# Substitutions in a Minibinder Against an Asgard Guanylate Cyclase Domain-Containing Protein

The target was a guanylate cyclase domain-containing protein from the Asgard group.

Target sequence, possibly a single domain: MSTKRSIIRDQPDIPAKPPLLRFTIVDLSGLAVFHKSYVSEVMDELLFSGFSAAMIAFSRELGSELYSIQMEGINYYFRTKEDFILVVGLYPRVRSSSAKRFLRLVYDIVNWDELDGYLNKAIYFQTEEFIEKLEQIILDFQIKFKHLIRDI

Starting binder sequence: MVRIVIRSPNDERVDEVRDALSELLGDPDADISVEDREVFVTMSAEAFLRLLKRLREREARNQ

The predicted pose of the binder on its target:
Amino acid sequence: MSTKRSIIRDQPDIPAKPPLLRFTIVDLSGLAVFHKSYVSEVMDELLFSGFSAAMIAFSRELGSELYSIQMEGINYYFRTKEDFILVVGLYPRVRSSSAKRFLRLVYDIVNWDELDGYLNKAIYFQTEEFIEKLEQIILDFQIKFKHLIRDI
Amino acid sequence: MVRIVIRSPNDERVDEVRDALSELLGDPDADISVEDREVFVTMSAEAFLRLLKRLREREARNQ
């Protein structure tokens, strides 16, 4: 049985990964209201979003803060504002200070007054205005840190 | 391996986090340590999935 090959180049066995791998905005119930993945093999977003919300709720119940979750190939960092959790997954060689700066930049482009005017706040994060600003911040990050990527 | 870092504002909260995690995990393979005001938890991927399940069950009981 033969498979017709695509004229598009096959993915390499060890594909290059960008320094920013995933970015998600989660509400406190664990629902992802925004998600962007820059890797072709995406883990179950709903499962991870629910975990993040549960871990943050656990930490806050004890007067504390979930700072990071480090896994093989990806380190997750968090920034929580009242109703939303910002989650960034980064290539492990990217330092935590860069993660914190990225999350602050994203926090700063949110128009919190406009967001408060939405009945369904998730709709705000789907607006062209927000997405265009977010994608520029992400693009700038990818360019700035691309030198950290190792193929081996 | 999965490593979780929780930051606490003072030593009392560090102790509460450590104790709650120890009780919740109940897993001899999990390594919980404290440095300054941070609680570090290292565990296998399997233990991590069990932690997720227990956290969800804990939330359901608190309903």

All structures and binding outcomes here were computed predictions, unsupported by experimental measurement.

1. The first mutant carried lysine in place of the binder's Arg7, and the modelled interface was about as good as that of the starting design. Lysine kept this first-strand position's backbone hydrogen bond to target Glu65 and its contact with target Tyr67. A close approach to the like-charged target Lys100 disappeared without evident benefit, so the starting design remained the current lead.

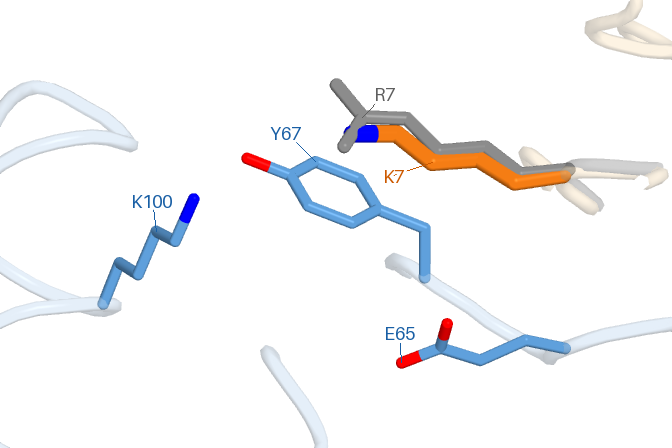
Lysine (orange) in place of binder Arg7 (gray), with target Glu65, Tyr67 and Lys100 (blue). The close-ups each come from a single predicted structure, whose polar contacts are dashed; only those that persist from model to model count as bonds in the text.

2. Methionine in place of Glu59, in the binder's second helix, left the modelled interface level with the current lead. Glutamate had rested against target Ala54, whereas methionine also reached target Ser29 and Ala53. The wider contact brought no advantage and was not retained.

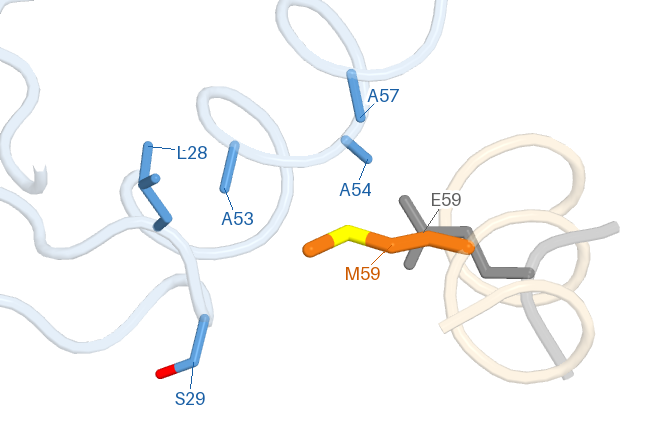
Methionine in place of binder Glu59, with target Leu28, Ser29, Ala53, Ala54 and Ala57.

3. With alanine in place of Val5, phenylalanine in place of Leu55 and proline in place of Glu59, the modelled interface neither improved nor deteriorated. Alanine preserved the backbone hydrogen bonds to target Tyr67 and Ser68. In the binder's second helix, phenylalanine exchanged contact with target Phe58 for Phe51, while proline made no lasting contact. Opposing effects may have cancelled, and the combination was set aside.

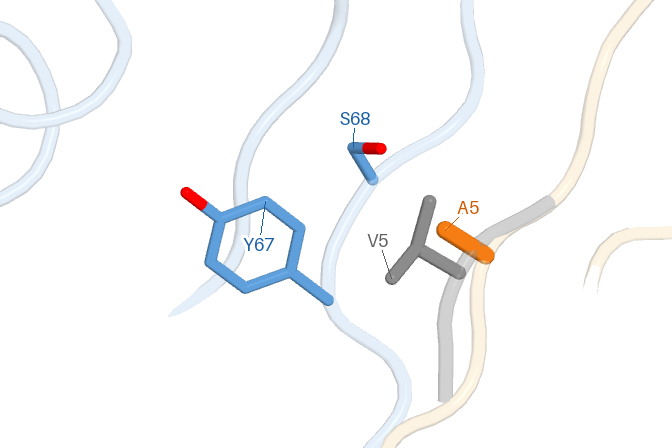
Alanine in place of binder Val5, with target Tyr67 and Ser68.

4. Phenylalanine in place of Val17, in the binder's first helix, made no appreciable difference to the modelled interface. Valine had touched target Leu62, and the ring extended to Phe58, Ser59 and Ser64 as well. Losses elsewhere, including binder Ala20 against target Phe58, perhaps offset these gains. The current lead stood.

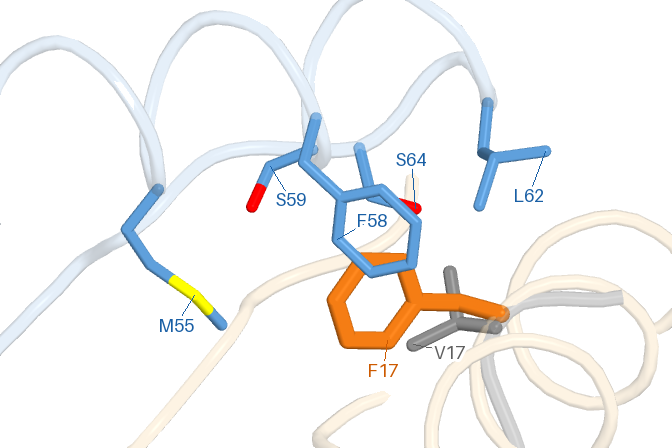
Phenylalanine in place of binder Val17, with target Met55, Phe58, Ser59, Leu62 and Ser64.

5. Histidine in place of Met1, lysine in place of Glu16 and leucine in place of Glu59 together gave a comparable modelled interface and were not kept. Binder positions 1 and 16 only grazed the target, before and after. Leucine added target Ala53 to the Ala54 contact, again suggesting little value in extra nonpolar contact there.

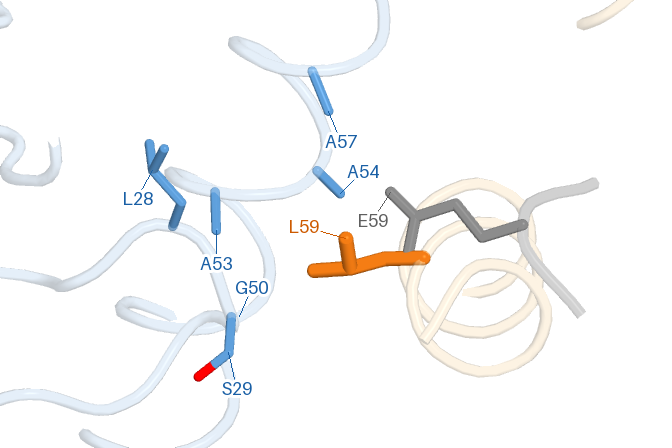
Leucine in place of binder Glu59, with target residues including Ser29, Ala53 and Ala54.

6. The next mutant combined methionine in place of Arg3, lysine in place of Arg13 and isoleucine in place of Leu21, and the modelled interface held steady. These positions kept their respective target partners, Gln70, Gly63 and Phe58. The hydrogen bond to Gln70 ran between backbones, which probably explained its tolerance of a different side chain. The current lead was unchanged.

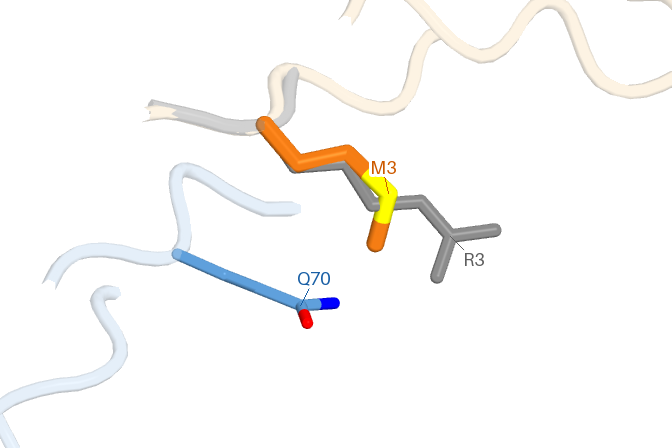
Methionine in place of binder Arg3, with target Gln70.

7. Leucine in place of Ile32 had no clear effect on the modelled interface and was not adopted. Neither side chain engaged the target consistently from the binder's second strand. Contact between binder Arg13 and target Gly63 lapsed at no apparent cost.

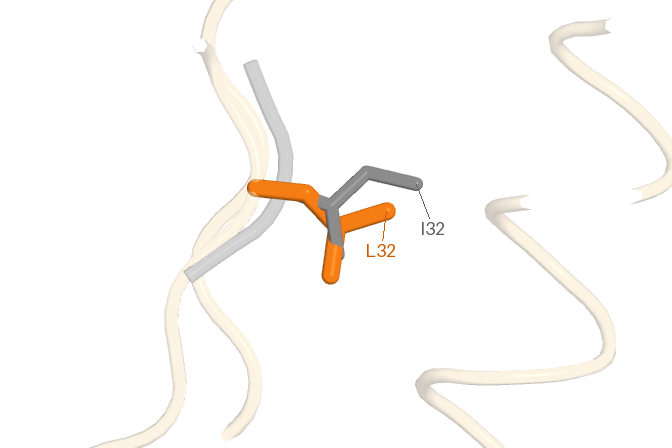
Leucine in place of binder Ile32, with no target residue near enough to be drawn.

8. With valine in place of Leu52, the modelled interface again matched the current lead, which was retained. The smaller side chain, in the binder's second helix, still met target Phe51 and also touched Leu47, while binder Ile4 parted from target Met55. This hydrophobic patch appeared to accept a shorter nonpolar residue.

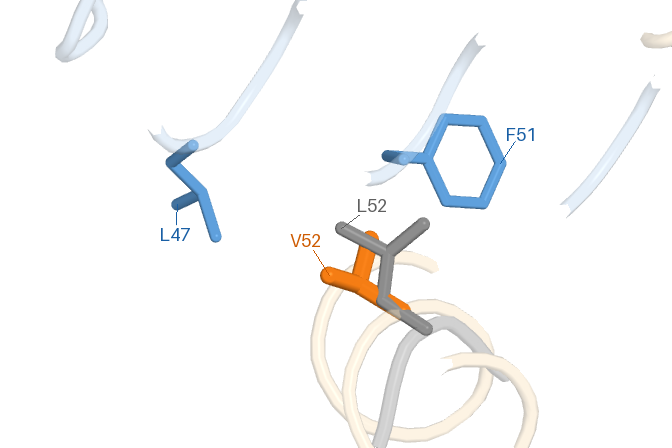
Valine in place of binder Leu52, with target Leu47 and Phe51.

9. Phenylalanine in place of Leu55, this time alone, improved the modelled interface. Leucine had lain against target Ala54, Met55 and Phe58; the ring sat against Phe51 and Ala54, plausibly benefiting from aromatic packing. The pose also shifted: binder Pro9 met target Gly63 and Ser64, binder Arg13 formed a hydrogen bond to the backbone of target Leu62, and binder Ser8 lost its bond to target Ser64. The accompanying substitutions in mutant 3 had presumably masked this benefit, perhaps because proline disturbs helices. This mutant became the current lead.

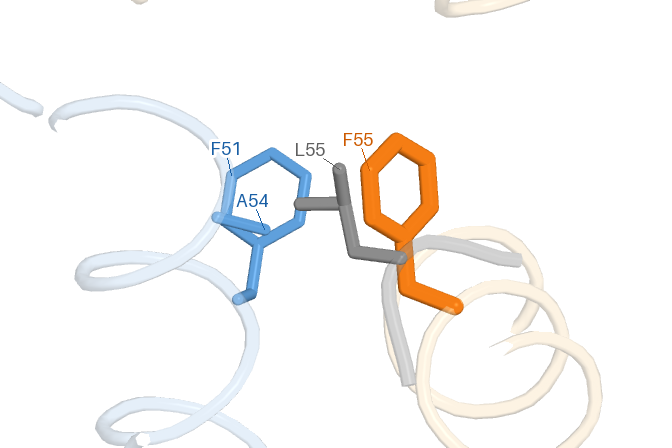
Phenylalanine in place of binder Leu55, with target Phe51 and Ala54 and the earlier binder superposed on the new pose.

10. Phenylalanine in place of Ile6, methionine in place of Phe55 and histidine in place of Arg56 caused the modelled interface to deteriorate. In the binder's first strand, the new ring kept target Leu66 but traded Phe58 for Met55 and Ser59. Methionine still reached target Phe51, and histidine still reached target Leu47. Removing the ring at binder position 55 was a plausible cause, though its effect could not be separated from the others. None was kept.

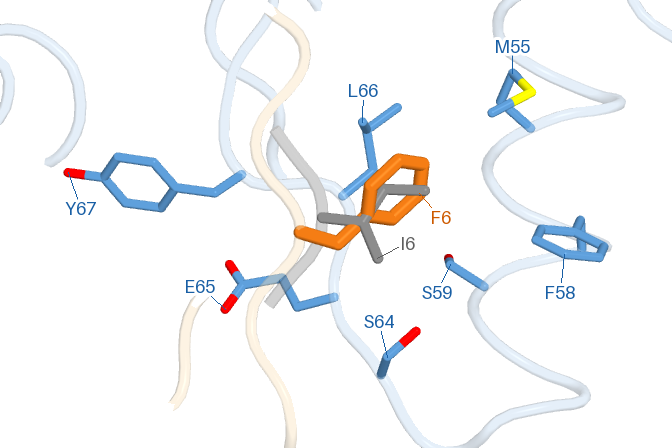
Phenylalanine in place of binder Ile6, with target residues including Met55, Phe58, Ser59 and Leu66.

11. With histidine in place of Arg13, glutamine in place of Leu21 and methionine in place of binder Phe48, the modelled interface deteriorated sharply. Histidine lost the hydrogen bond to target Leu62, and glutamine gave up leucine's contacts with target Met55 and Phe58. The binder's Phe48 had nestled among target Met43, Phe48, Phe51 and Met71, whereas methionine met Phe51 and Ile69. Poorer filling of this hydrophobic site may have contributed, but no substitution was isolated, and the mutant was discarded.

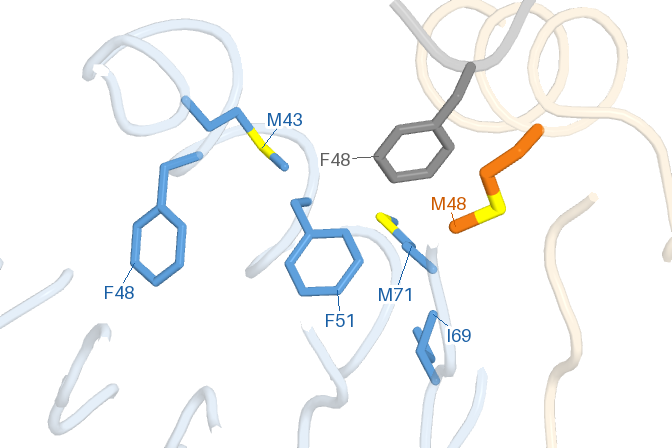
Methionine in place of binder Phe48, with target Met43, Phe48, Phe51, Ile69 and Met71.

12. Arginine in place of Ile6, asparagine in place of Arg7 and leucine in place of Arg56 produced a large deterioration of the modelled interface. The binder could not be placed reliably, so its new contacts were unknown. Its Ile6 had lain against target Phe58 and Leu66, nonpolar surroundings likely to disfavor a charge, although the other substitutions could also have mattered. The current lead stayed.

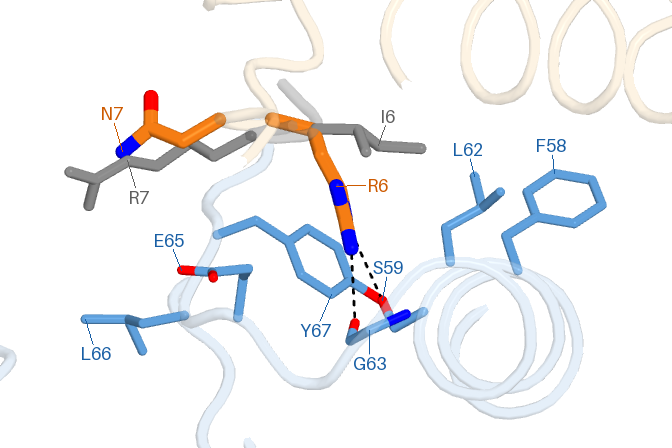
Arginine in place of binder Ile6 and asparagine in place of Arg7, with target residues including Phe58, Glu65, Leu66 and Tyr67.

13. A mutant bearing glutamine in place of Val17, asparagine in place of Leu52 and lysine in place of Arg56 saw the modelled interface deteriorate and was dropped. Glutamine formed a hydrogen bond to target Ser64, and asparagine to the backbone of target Leu47. However, leucine's nonpolar contacts with target Met43 and Leu47 vanished, lysine only brushed Leu47, and binder Arg13 lost its hydrogen bond. The new bonds may not have repaid the cost of burying polar groups.

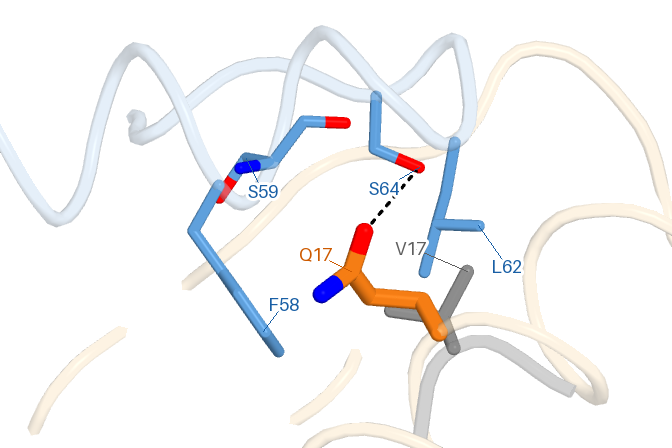
Glutamine in place of binder Val17, with target Phe58, Ser59, Leu62 and Ser64.

14. With lysine in place of Arg7, asparagine in place of Leu21 and arginine in place of Lys53, the modelled interface improved. Lysine preserved the strand contacts, asparagine only skimmed target Met55, Phe58 and Leu62, and arginine made no stable contact. Along the binder's first helix, Val17 moved from target Leu62 to Ser64, Ala20 gained target Leu62, and Leu25 gained target Met55. The substituted residues' own contacts did not explain the result, though the helix may have settled more favorably. All three substitutions entered the current lead.

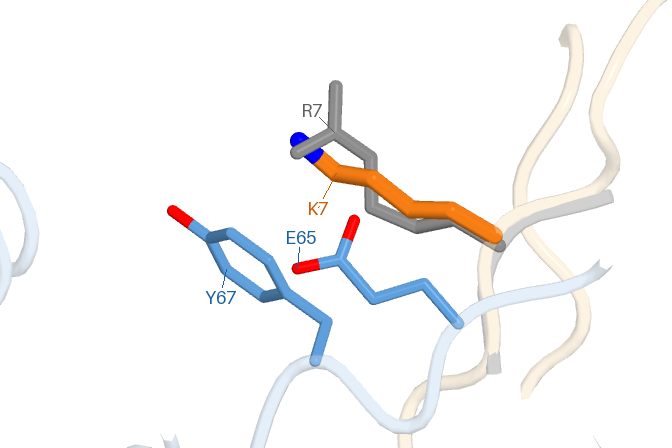
Lysine in place of binder Arg7, with target Glu65 and Tyr67.

15. Lysine in place of Arg13, leucine in place of Pro28 and alanine in place of Leu52 left the modelled interface essentially as good as before. Lysine lacked the hydrogen bond to target Leu62, binder loop position 28 remained without a steady partner, and alanine maintained contact with target Leu47 and Phe51. The hydrogen bond thus seemed dispensable here. The set was not carried forward.

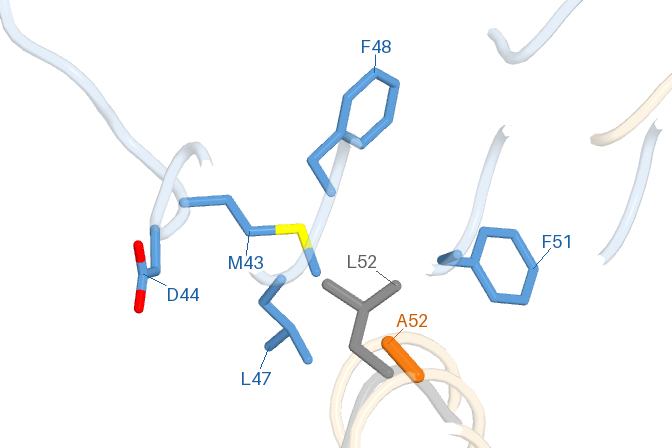
Alanine in place of binder Leu52, with target Met43, Asp44, Leu47, Phe48 and Phe51.

16. On its own, alanine in place of Leu52 gave a modelled interface on a par with the current lead, which it did not replace. Target Leu47 and Phe51 stayed in contact, while binder Arg53 reached target Leu47 and binder Phe55 reached target Met55. These neighbors may have compensated for the missing bulk.

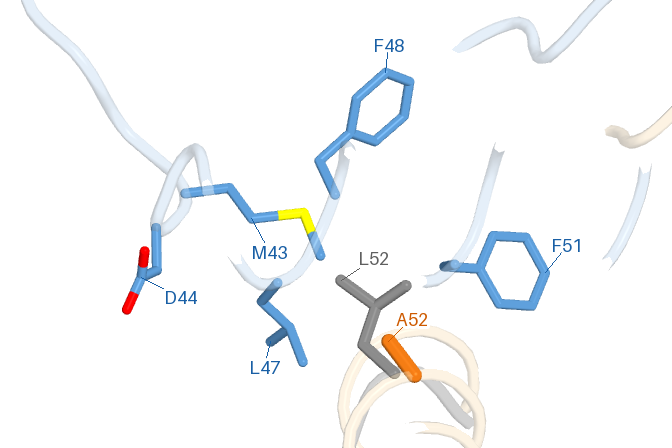
Alanine in place of binder Leu52, beside target Met43, Asp44, Leu47, Phe48 and Phe51.

17. Isoleucine in place of Val5 brought no real change in the modelled interface and was not kept. The backbone hydrogen bonds persisted, and the side chain spread from target Tyr67 to Ser68 and Gln70, while binder Arg3 ceased to lie against Gln70. Backbone pairing appeared to matter more here than side-chain size.

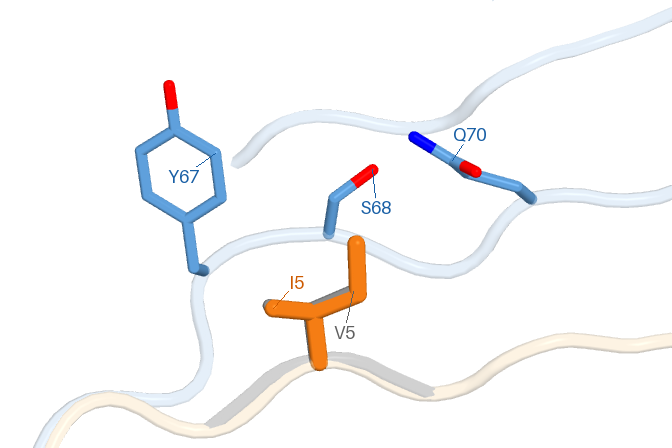
Isoleucine in place of binder Val5, with target Tyr67, Ser68 and Gln70.

The best design overall was mutant 14, whose modelled interface was confidently predicted and improved on the start. It carried lysine in place of Arg7, asparagine in place of Leu21, arginine in place of Lys53 and phenylalanine in place of Leu55.

Final binder sequence: MVRIVIKSPNDERVDEVRDANSELLGDPDADISVEDREVFVTMSAEAFLRLLRRFREREARNQ

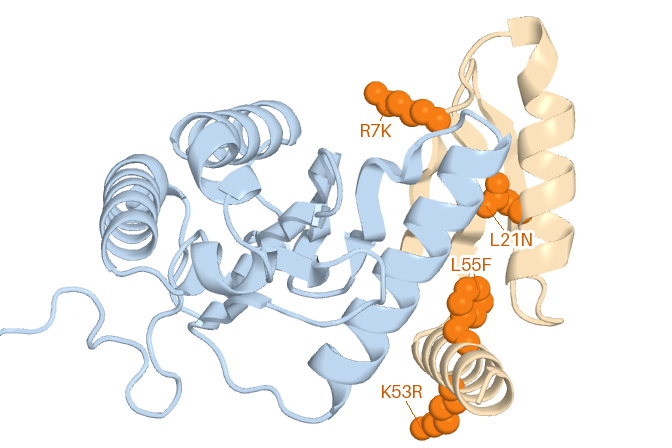
The final complex, with the target pale blue, the binder pale orange and the side chains that differ from the start as orange spheres.

The predictions favored a binder that paired a strand with the target and covered the adjoining hydrophobic helix. Binder positions 3, 5 and 7 supplied backbone hydrogen bonds to target Glu65, Tyr67, Ser68 and Gln70, and each tolerated another side chain. Binder Ile4, Leu25, Phe48, Leu51, Leu52 and Phe55 surrounded target Phe51, while binder Ala20 and Leu24 covered target Phe58. The clearest preference was for phenylalanine at binder position 55. Position 52 accepted nonpolar residues from alanine to leucine, position 17 accepted valine or phenylalanine, and position 21 did not need to be hydrophobic. On the weaker evidence of combined substitutions, the predictions also favored keeping binder Ile6, Phe48 and Arg56, and avoiding charge or aromatic bulk at position 6 and polar side chains at positions 17 and 52.